# Editing a helical minibinder against a bacterial monooxygenase

A lone tyrosine was the only aromatic residue at this site on a bacterial antibiotic biosynthesis monooxygenase. The rest of the site was mostly helical, with exposed leucines among charged and polar side chains. The structures and binding changes described here are a computational model's predictions, not experimental observations.

Target sequence: MWITVFRNRLRTDAAADYGDVASRMKALAQRMPGYIGFKTFSADDGERVSLVEFDSLEALLAWKNHPEHRAAQERGRQAYYSEYSVQSAEIARDYRFSLDPQQPASSAIRSGD

Starting binder, 90 residues: GGERSMRELLRMMQNVSNIMDYIEEIIAMLERQLDAEEAAAAASGSSRRSRRRMRRLRRRIRRAKRILEELNAEFQELMAEYREAKRRSQ

Computed backbone of the complex, before any changes:
């Protein structure tokens, strides 16, 4: 299992189409073969992080280099983000706890054993 | 075997994708430099030296974009080879 960690800060003057583009990129990821999960968190200081999970390196690379996704990344540099970073890694360990095993919590991280 | 070949193809794809990221960062940097030079020329008139710098920046950007297009084509070829190898392993 592979995870991409996208950390970012929005510009104070971020272009108004950000929400629509972000929604389209989430939908694109969900259609990629090997898609597992996509969740975004916001920190108290305004930093945001998106965790995007795939079952294989092939799936992650297909997502990373999809023409629509690369165009969205370019627009992000031009119009949305004041800063960002992208880290991709294979998951070496994955622990899961659920109070109710029949309704497991959504996970941004899974083991790649 | 097919898994060994698939593993090599994945490494090549990852490498090409990382190089593409680097080229995109260079393009973004050059475009910022060009925008700054154009803004300065618009504000105070352009000099011969300033026009020469702008022409050089535009040439560098075009070259970097062509390199990026070639890398993307290579990535797509590698992905196609990987998927064919995967189909053969089924």
């Amino acid at each position: 299992m592979w995870i991409t960690v996208f950390r970012n800060r929005l510009r104070t003057d971020a272009a108004a189409d950000y929400g629509d583009v972000a929604s389209r990129m989430k939908a694109l990821a969900q259609r990629m073969p090997g898609y597992i999960g996509f969740k975004t968190f916001s920190a108290d200081d305004g930093e945001r992080v998106s965790l995007v999970e795939f079952d294989s390196l092939e799936a992650l690379l297909a997502w990373k280099n999809h023409p629509e996704h690369r165009a969205a990344q370019e627009r992000g540099r031009q119009a949305y983000y004041s800063e960002y970073s992208v880290q991709s890694a294979e998951i070496a360990r994955d622990y899961r706890f659920s109070l109710d095993p029949q309704q497991p919590a959504s996970s941004a991280i899974r083991s790649g054993d | 075997g097919g898994e060994r070949s698939m593993r090599e193809l994945l490494r090549m794809m990852q490498n090409v994708s990382n190089i593409m990221d680097y080229i995109e960062e260079i393009i973004a940097m050059l475009e910022r430099q060009l925008d700054a030079e154009e803004a300065a020329a618009a504000a105070s008139g352009s000099s011969r030296r300033s026009r020469r710098r702008m022409r050089r920046l535009r040439r560098r950007i075009r070259r970097a974009k062509r390199i990026l297009e070639e890398l993307n084509a290579e990535f797509q070829e590698l992905m196609a080879e990987y998927r064919e190898a995967k189909r053969r392993s089924q």

The binder met the target with two helices. On the first, Leu10 and Gln14 lay against the target's Leu57, while Ser17, Asp21 and Glu24 reached the polar stretch from Lys64 to Arg77. On the second, Phe75 covered the target's Leu61 and Asn65, and Met79, Tyr82, Arg83 and Lys86 surrounded its Glu58.

Each variant carried two binder edits and was compared with the baseline, the best design up to that point.

## 1. Positions 17 and 75

Changing serine 17 to alanine and phenylalanine 75 to leucine lowered predicted affinity. Ser17 had hydrogen-bonded to the target's Lys64 and Asn65, whereas alanine, lacking a hydroxyl, only rested against Leu61. Leu75 kept the ring's contact with Asn65 but let go of Leu61. Either loss could have contributed.

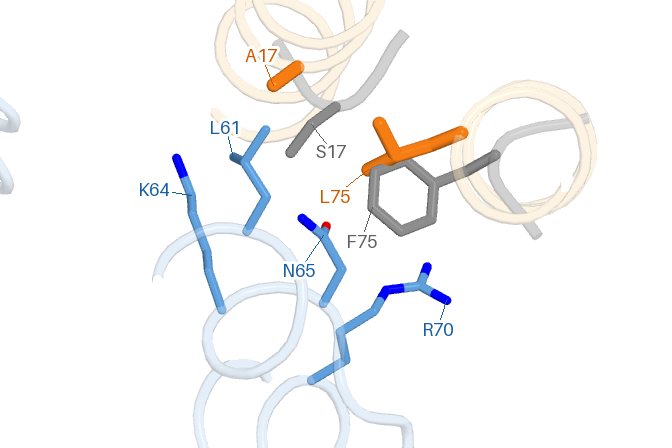
Serine 17 to alanine and phenylalanine 75 to leucine near the target's Leu61, Lys64 and Asn65, with old side chains gray, new ones orange and target residues blue. These views use one predicted model apiece and draw its polar contacts as dashes; some don't hold up in repeat predictions, and the text doesn't count them.

## 2. Positions 14 and 75

With glutamine 14 to methionine and phenylalanine 75 to asparagine, the variant ranked worse. Although more hydrophobic, Met14 only grazed the target's Leu57 and Leu61, where glutamine had sat snugly. The small, polar Asn75 left Leu61 and hardly reached the target's Asn65. Thinner cover over the leucines was a plausible cause.

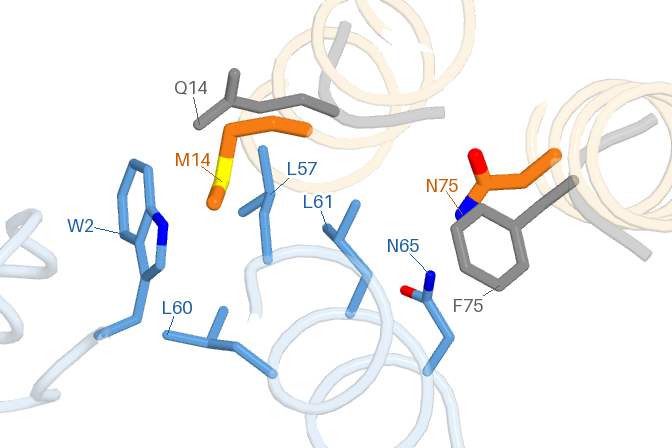
Glutamine 14 to methionine and phenylalanine 75 to asparagine, beside the target's Leu57, Leu61 and Asn65.

## 3. Positions 17 and 75

Serine 17 to tryptophan, paired with phenylalanine 75 to leucine, made binding far less likely, by the model. The indole spread over the target's Leu57, Leu61, Lys64 and Ser88, but serine's hydrogen bonds were gone, and Leu75 only brushed Leu61 and Asn65. The binder's Leu10, Gln14 and Met20 also lost contacts, suggesting that the bulky ring disturbed the seating of the first helix.

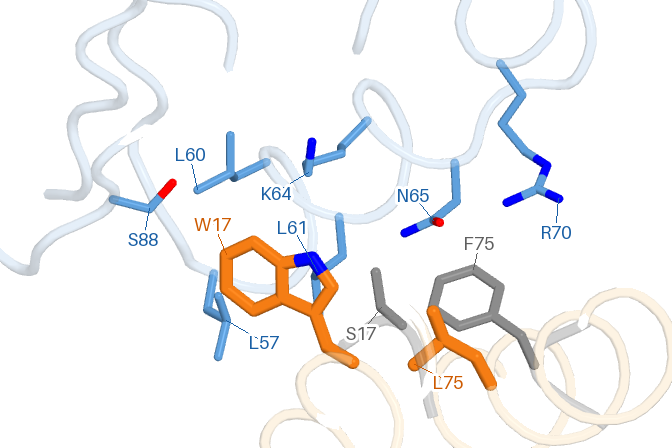
Serine 17 to tryptophan and phenylalanine 75 to leucine, with the target's Leu57, Leu61, Lys64, Asn65 and Ser88.

## 4. Positions 10 and 75

Predicted affinity fell sharply with leucine 10 to arginine and phenylalanine 75 to arginine. The model could not place this binder reliably, so its new contacts were unknown. The original residues had lain against the target's Leu57, Glu58, Leu61 and Asn65, and putting charges beside the leucines was probably costly.

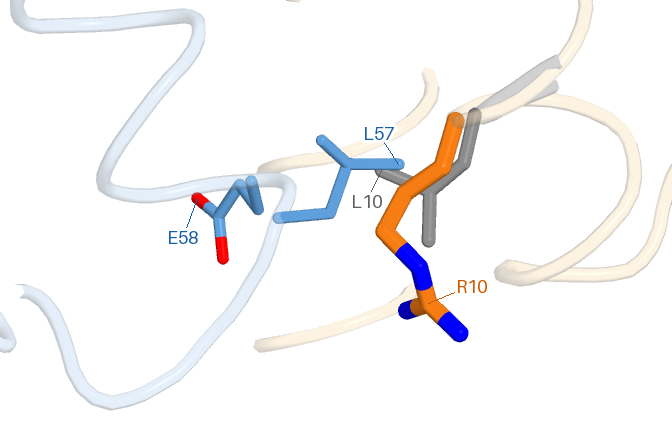
Leucine 10 to arginine near the target's Leu57 and Glu58, with the variant overlaid on the baseline's pose.

## 5. Positions 24 and 75

The variant combining glutamate 24 to histidine and phenylalanine 75 to leucine ranked far worse. Glu24 had formed salt bridges with the target's Arg70 and Arg77, while the largely neutral histidine merely leaned on Arg70. Leu75 again held only the target's Asn65. The fall was steeper than in variant 1, which shared the leucine, hinting that the acid mattered.

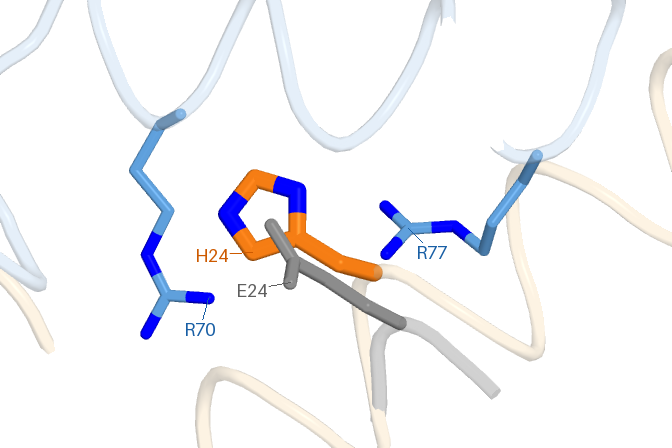
Glutamate 24 to histidine, facing the target's Arg70 and Arg77.

## 6. Positions 14 and 82

Glutamine 14 to aspartate and tyrosine 82 to proline left the binder less likely to bind, by the model. The short, charged Asp14 lost the target's Leu57 and scarcely met Leu61. Pro82 gave up the ring's contact with the target's Glu58, and the binder's Met79 and Lys86 lost that residue too. Proline lacks a backbone amide hydrogen and may have distorted the helix.

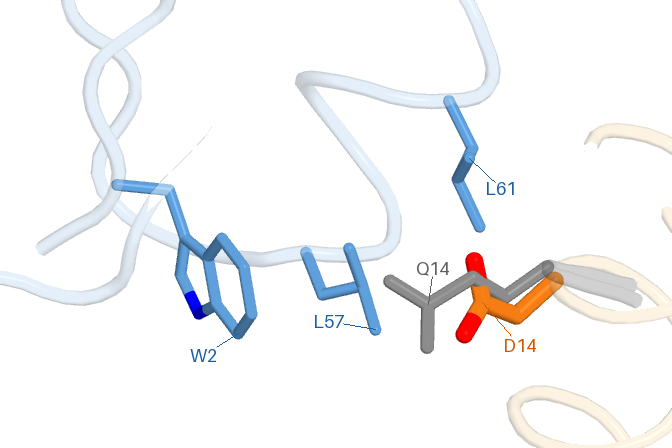
Glutamine 14 to aspartate, near the target's Trp2, Leu57 and Leu61.

## 7. Positions 13 and 18

Methionine 13 to asparagine and asparagine 18 to leucine left predicted affinity about level. Position 13 only skimmed the target's Leu61 with either side chain. Leu18 dropped asparagine's hydrogen bond to the target's Lys64, but the binder's Ser17 gained a backbone hydrogen bond to that lysine, perhaps compensating.

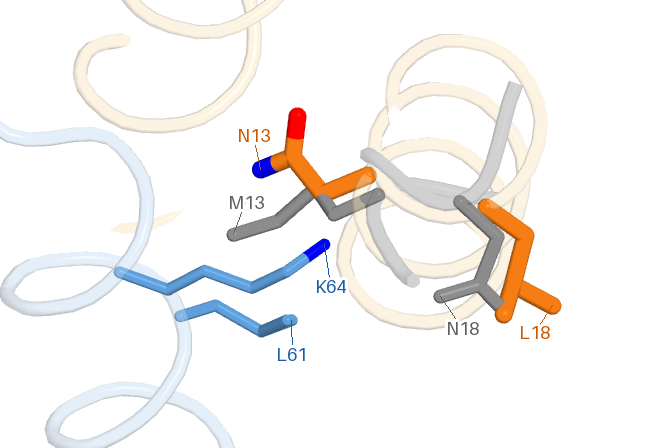
Methionine 13 to asparagine and asparagine 18 to leucine, with the target's Leu61 and Lys64.

## 8. Positions 31 and 75

After glutamate 31 to lysine and phenylalanine 75 to proline, the ranking hardly moved. Glu31 had sat close to the like charge of the target's Glu74; lysine removed that repulsion, though it made only glancing contact with Glu74 and Gln78. Pro75 kept the target's Asn65 but lost Leu61. A gain at 31 may have offset a loss at 75, although the contacts did not explain why a proline was tolerated in this helix.

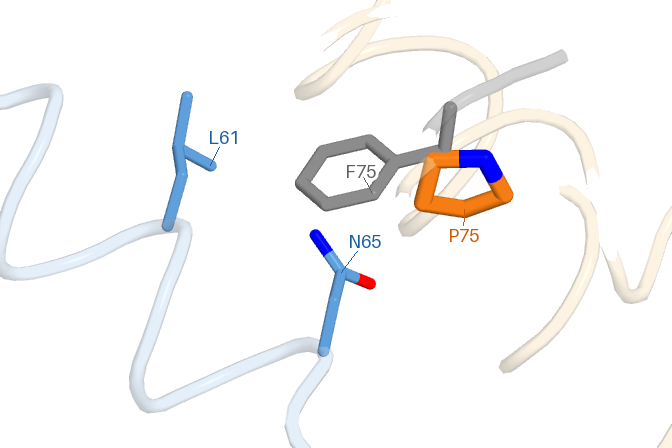
Phenylalanine 75 to proline, beside the target's Leu61 and Asn65.

## 9. Positions 83 and 86

Arginine 83 to glutamate with lysine 86 to arginine ranked worse. Both original side chains had formed salt bridges with the target's Glu58. Glu83, now sharing its charge, made no lasting contact, and Arg86 stayed positive but hardly reached it. A new hydrogen bond from the binder's Tyr82 to Glu58 apparently could not replace the charge pairing.

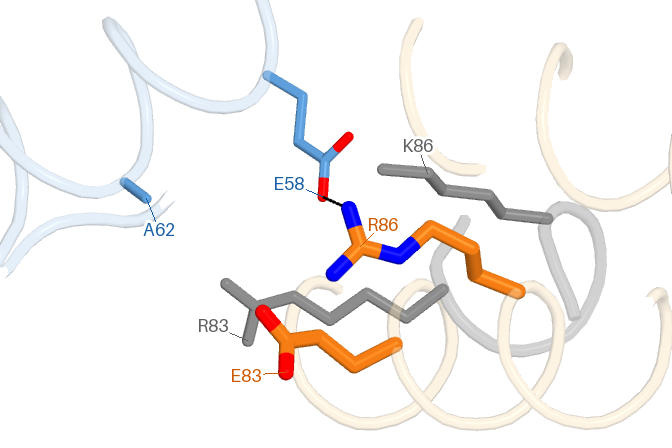
Arginine 83 to glutamate and lysine 86 to arginine, with the target's Glu58 and Ala62.

## 10. Positions 10 and 75

Leucine 10 to methionine and phenylalanine 75 to glutamine brought a large fall in predicted affinity. Met10 stayed on the target's Leu57 but lost Glu58, and the polar Gln75 only brushed Leu61 and Asn65. The binder's Ser17 also lost its hydrogen bond to Asn65. The two flexible replacements may have fitted this patch less closely than a branched chain and a flat ring.

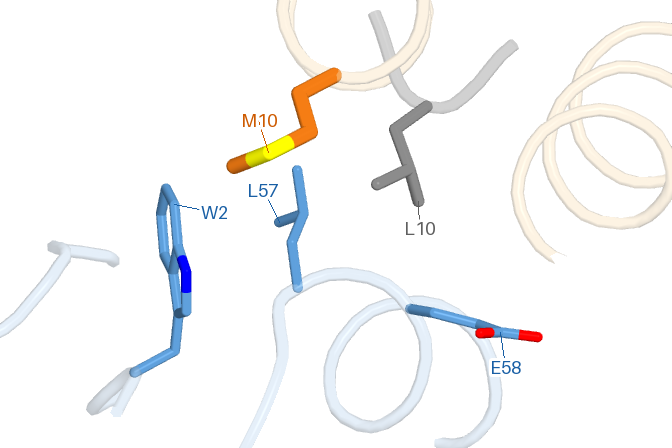
Leucine 10 to methionine, near the target's Trp2, Leu57 and Glu58.

## 11. Positions 21 and 75

By the model, aspartate 21 to histidine plus phenylalanine 75 to leucine made binding less likely. Asp21 had formed salt bridges with the target's Lys64 and Arg70. Histidine instead lay along Lys64 and hydrogen-bonded to Asn65, while Leu75 again missed Leu61. An acid probably suited these basic neighbors better, but the leucine could also have explained the drop.

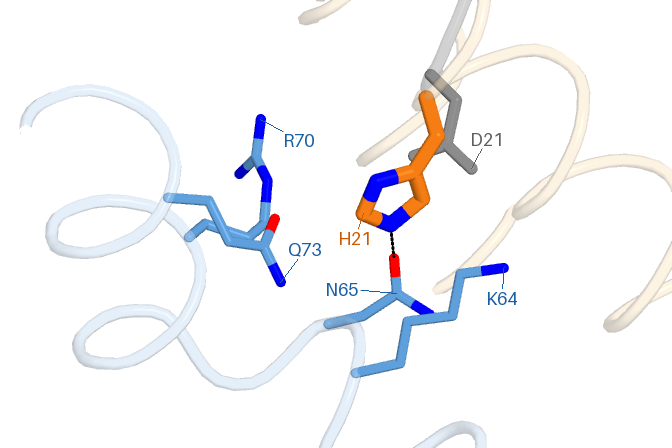
Aspartate 21 to histidine, among the target's Lys64, Asn65 and Arg70.

## 12. Positions 17 and 82

With serine 17 to tryptophan and tyrosine 82 to histidine, the variant ranked far worse. No trustworthy placement emerged, so the fate of Ser17's hydrogen bonds and of Tyr82's contact with the target's Glu58 could not be followed. A second steep fall with tryptophan suggested too little room at 17, though that edit was never tested alone.

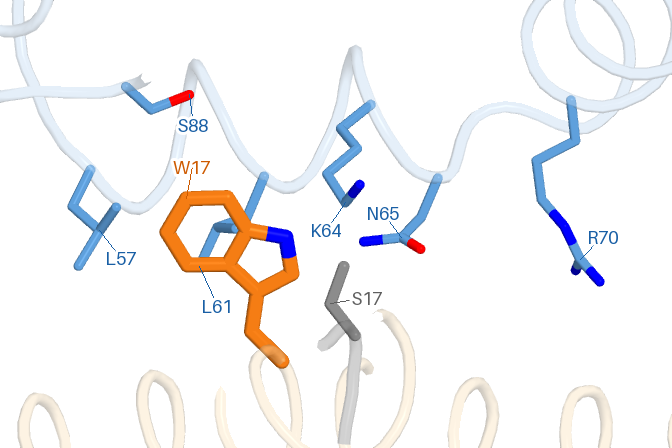
Serine 17 to tryptophan, with the target's Leu57, Leu61, Lys64 and Asn65.

## 13. Positions 24 and 31

Predicted affinity rose with glutamate 24 to aspartate and glutamate 31 to tyrosine. The shorter acid kept the salt bridges to the target's Arg70 and Arg77. Tyr31 removed the repulsion with the target's Glu74, and both lay against and hydrogen-bonded to Gln78. Elsewhere, the binder's Lys65 paired with Glu74 and its Asn72 bonded to the backbone of the target's Asn65, while its Lys86 let go of Glu58. Either edit could have driven the gain, and both entered the new baseline.

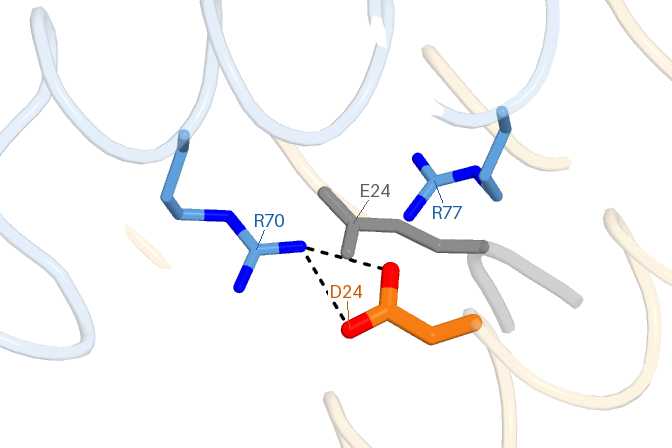
Glutamate 24 to aspartate, facing the target's Arg70 and Arg77.

## 14. Positions 21 and 75

Aspartate 21 to lysine and phenylalanine 75 to tyrosine made the binder much less likely to bind, by the model. Lys21 traded the salt bridge with the target's Lys64 for a backbone hydrogen bond and brought positive charge close to Arg70. Tyr75 stayed against the target's Asn65, but now hydrogen-bonded to Leu61's backbone in place of the nonpolar contact. The charge reversal seemed the likelier cause.

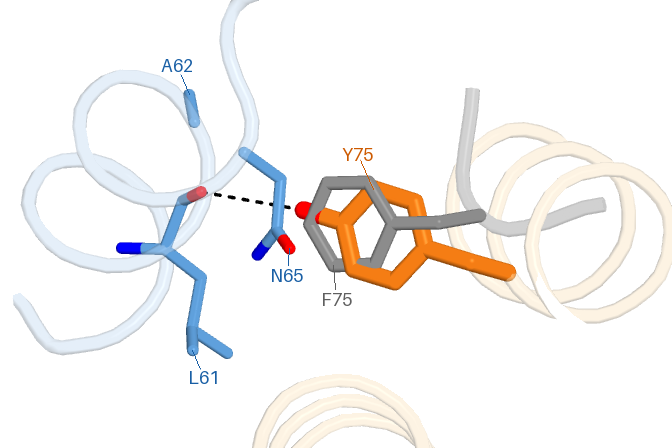
Phenylalanine 75 to tyrosine, with the target's Leu61, Ala62 and Asn65.

## 15. Positions 35 and 82

The variant with aspartate 35 to histidine and tyrosine 82 to phenylalanine ranked better. Asp35 had made no persistent contact, and histidine only grazed the target's Arg11. Phe82 lay against the target's Glu58 as tyrosine had, so the hydroxyl seemed dispensable. The binder's Tyr31 also settled against the target's Glu74 and Arg77, which may have explained more than the edited residues' own contacts did. Both edits were carried into the baseline.

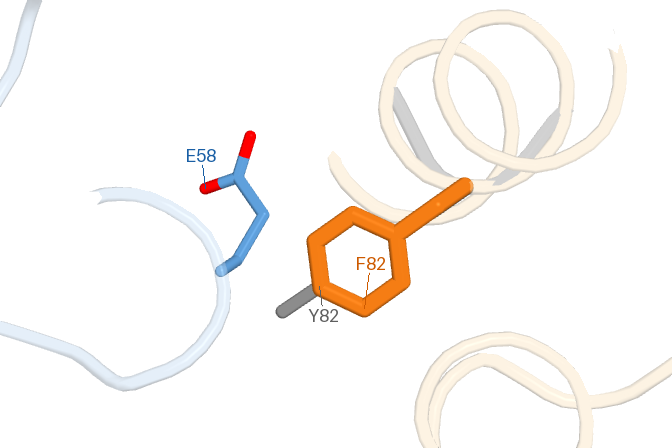
Tyrosine 82 to phenylalanine, beside the target's Glu58.

## 16. Positions 14 and 65

Glutamine 14 to leucine and lysine 65 to glutamine produced no clear change in predicted affinity. Leu14 firmed up what had become a faint contact with the target's Leu61. The binder's Gln65 stayed against the target's Glu74, with a hydrogen bond replacing the salt bridge. The effects may have canceled, or both may have been small.

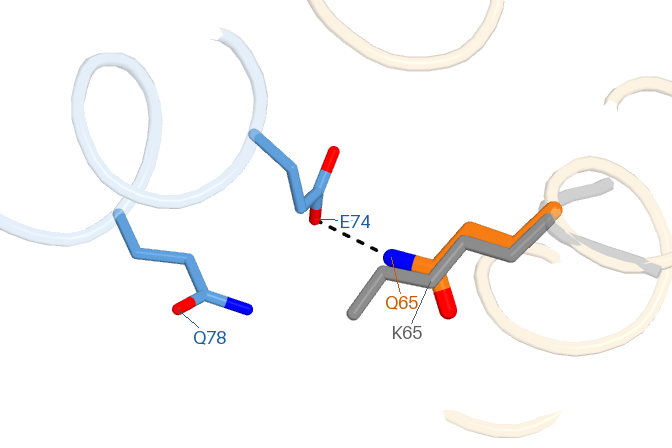
Lysine 65 to glutamine, near the target's Glu74 and Gln78.

## 17. Positions 24 and 79

Aspartate 24 to methionine together with methionine 79 to valine ranked far worse. Met24 lay across the target's Gln73, Glu74 and Arg77 but could form no salt bridges, and the binder's Tyr31 lost its hold on Glu74. The shorter Val79 no longer reached the target's Ala62. As in variant 5, a large fall accompanied removal of the acid at 24, suggesting that nonpolar contact was a poor substitute.

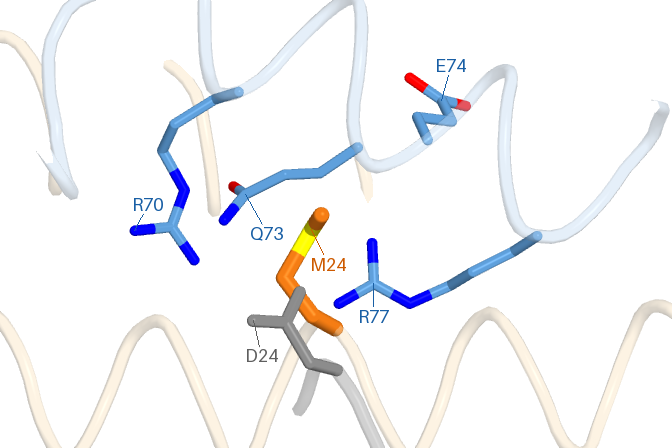
Aspartate 24 to methionine, among the target's Arg70, Gln73, Glu74 and Arg77.

## 18. Positions 17 and 68

Serine 17 to alanine and leucine 68 to valine left binding about as likely as before, by the model. Ala17 gave up the hydrogen bonds to the target's Lys64 and Asn65, and position 68 remained at the fringe of Arg70. Small size therefore seemed to matter more than the hydroxyl at 17. This also pointed to Leu75 as the liability in variant 1, although the baseline had since changed.

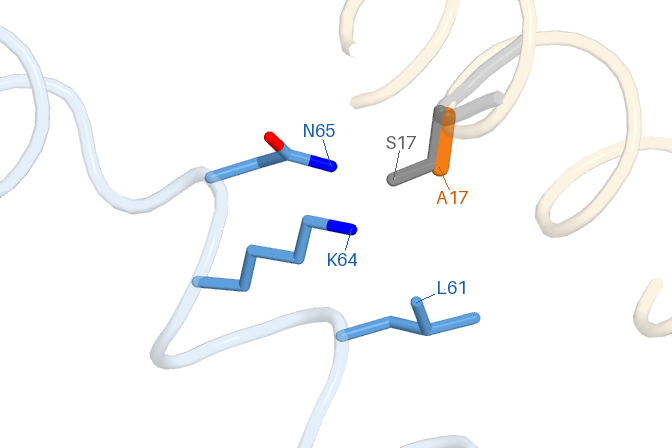
Serine 17 to alanine, with the target's Leu61, Lys64 and Asn65.

## 19. Positions 24 and 65

Predicted affinity fell with aspartate 24 to glutamate and lysine 65 to arginine. The longer acid paired with the target's Arg77 but lost Arg70, while the binder's Arg65 kept lysine's contact and salt bridge with Glu74. The lost pairing was the visible difference. Glutamate had reached both arginines in the starting design, so any advantage of aspartate probably depended on its surroundings.

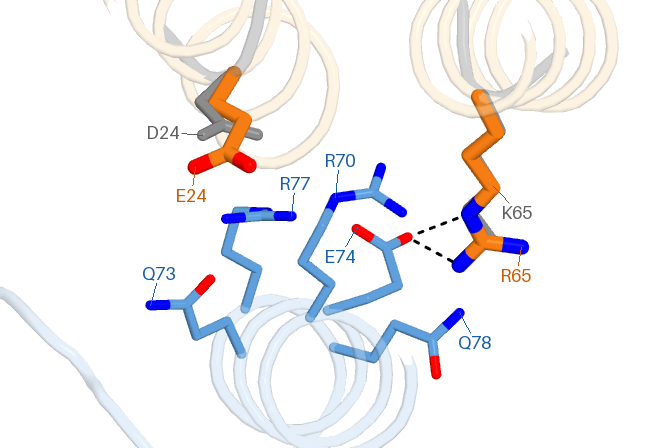
Aspartate 24 to glutamate and lysine 65 to arginine, with the target's Arg70, Glu74 and Arg77.

## The final design and what the target wanted

Variant 15 was the best design overall, carrying Asp24, Tyr31, His35 and Phe82. It ranked better than the start, and its interface was predicted with confidence.

Final binder: GGERSMRELLRMMQNVSNIMDYIDEIIAMLYRQLHAEEAAAAASGSSRRSRRRMRRLRRRIRRAKRILEELNAEFQELMAEFREAKRRSQ

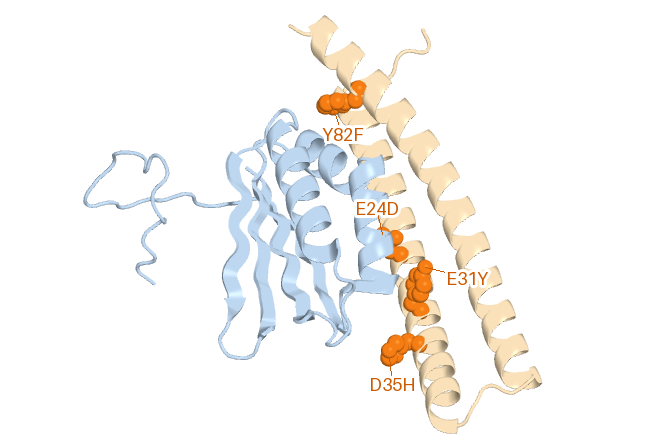
The final complex, with the target pale blue, the binder pale orange and side chains that differ from the start as orange spheres.

Because edits came in pairs, preferences at single positions remained inferences. The predictions favored matching the target's charges, with binder acids at 21 and 24 facing its Lys64, Arg70 and Arg77, and an arginine at 83 facing its Glu58. Near the target's Glu74 and Gln78, they favored tyrosine over an acid at 31, with lysine or glutamine acceptable at 65.

Across the target's stretch from Leu57 to Asn65, the predictions favored close nonpolar contact from the binder's Leu10, Phe75, Met79 and Phe82, with a small serine or alanine at 17. No variant that replaced Phe75 ranked better, though one with proline held level. Binder positions 13, 18 and 68 appeared tolerant.

The changes to avoid, by the model, were bulk at 17, removal or reversal of charge at 21, 24 or 83, proline at 82, and charged or polar substitutes for Leu10 and Phe75.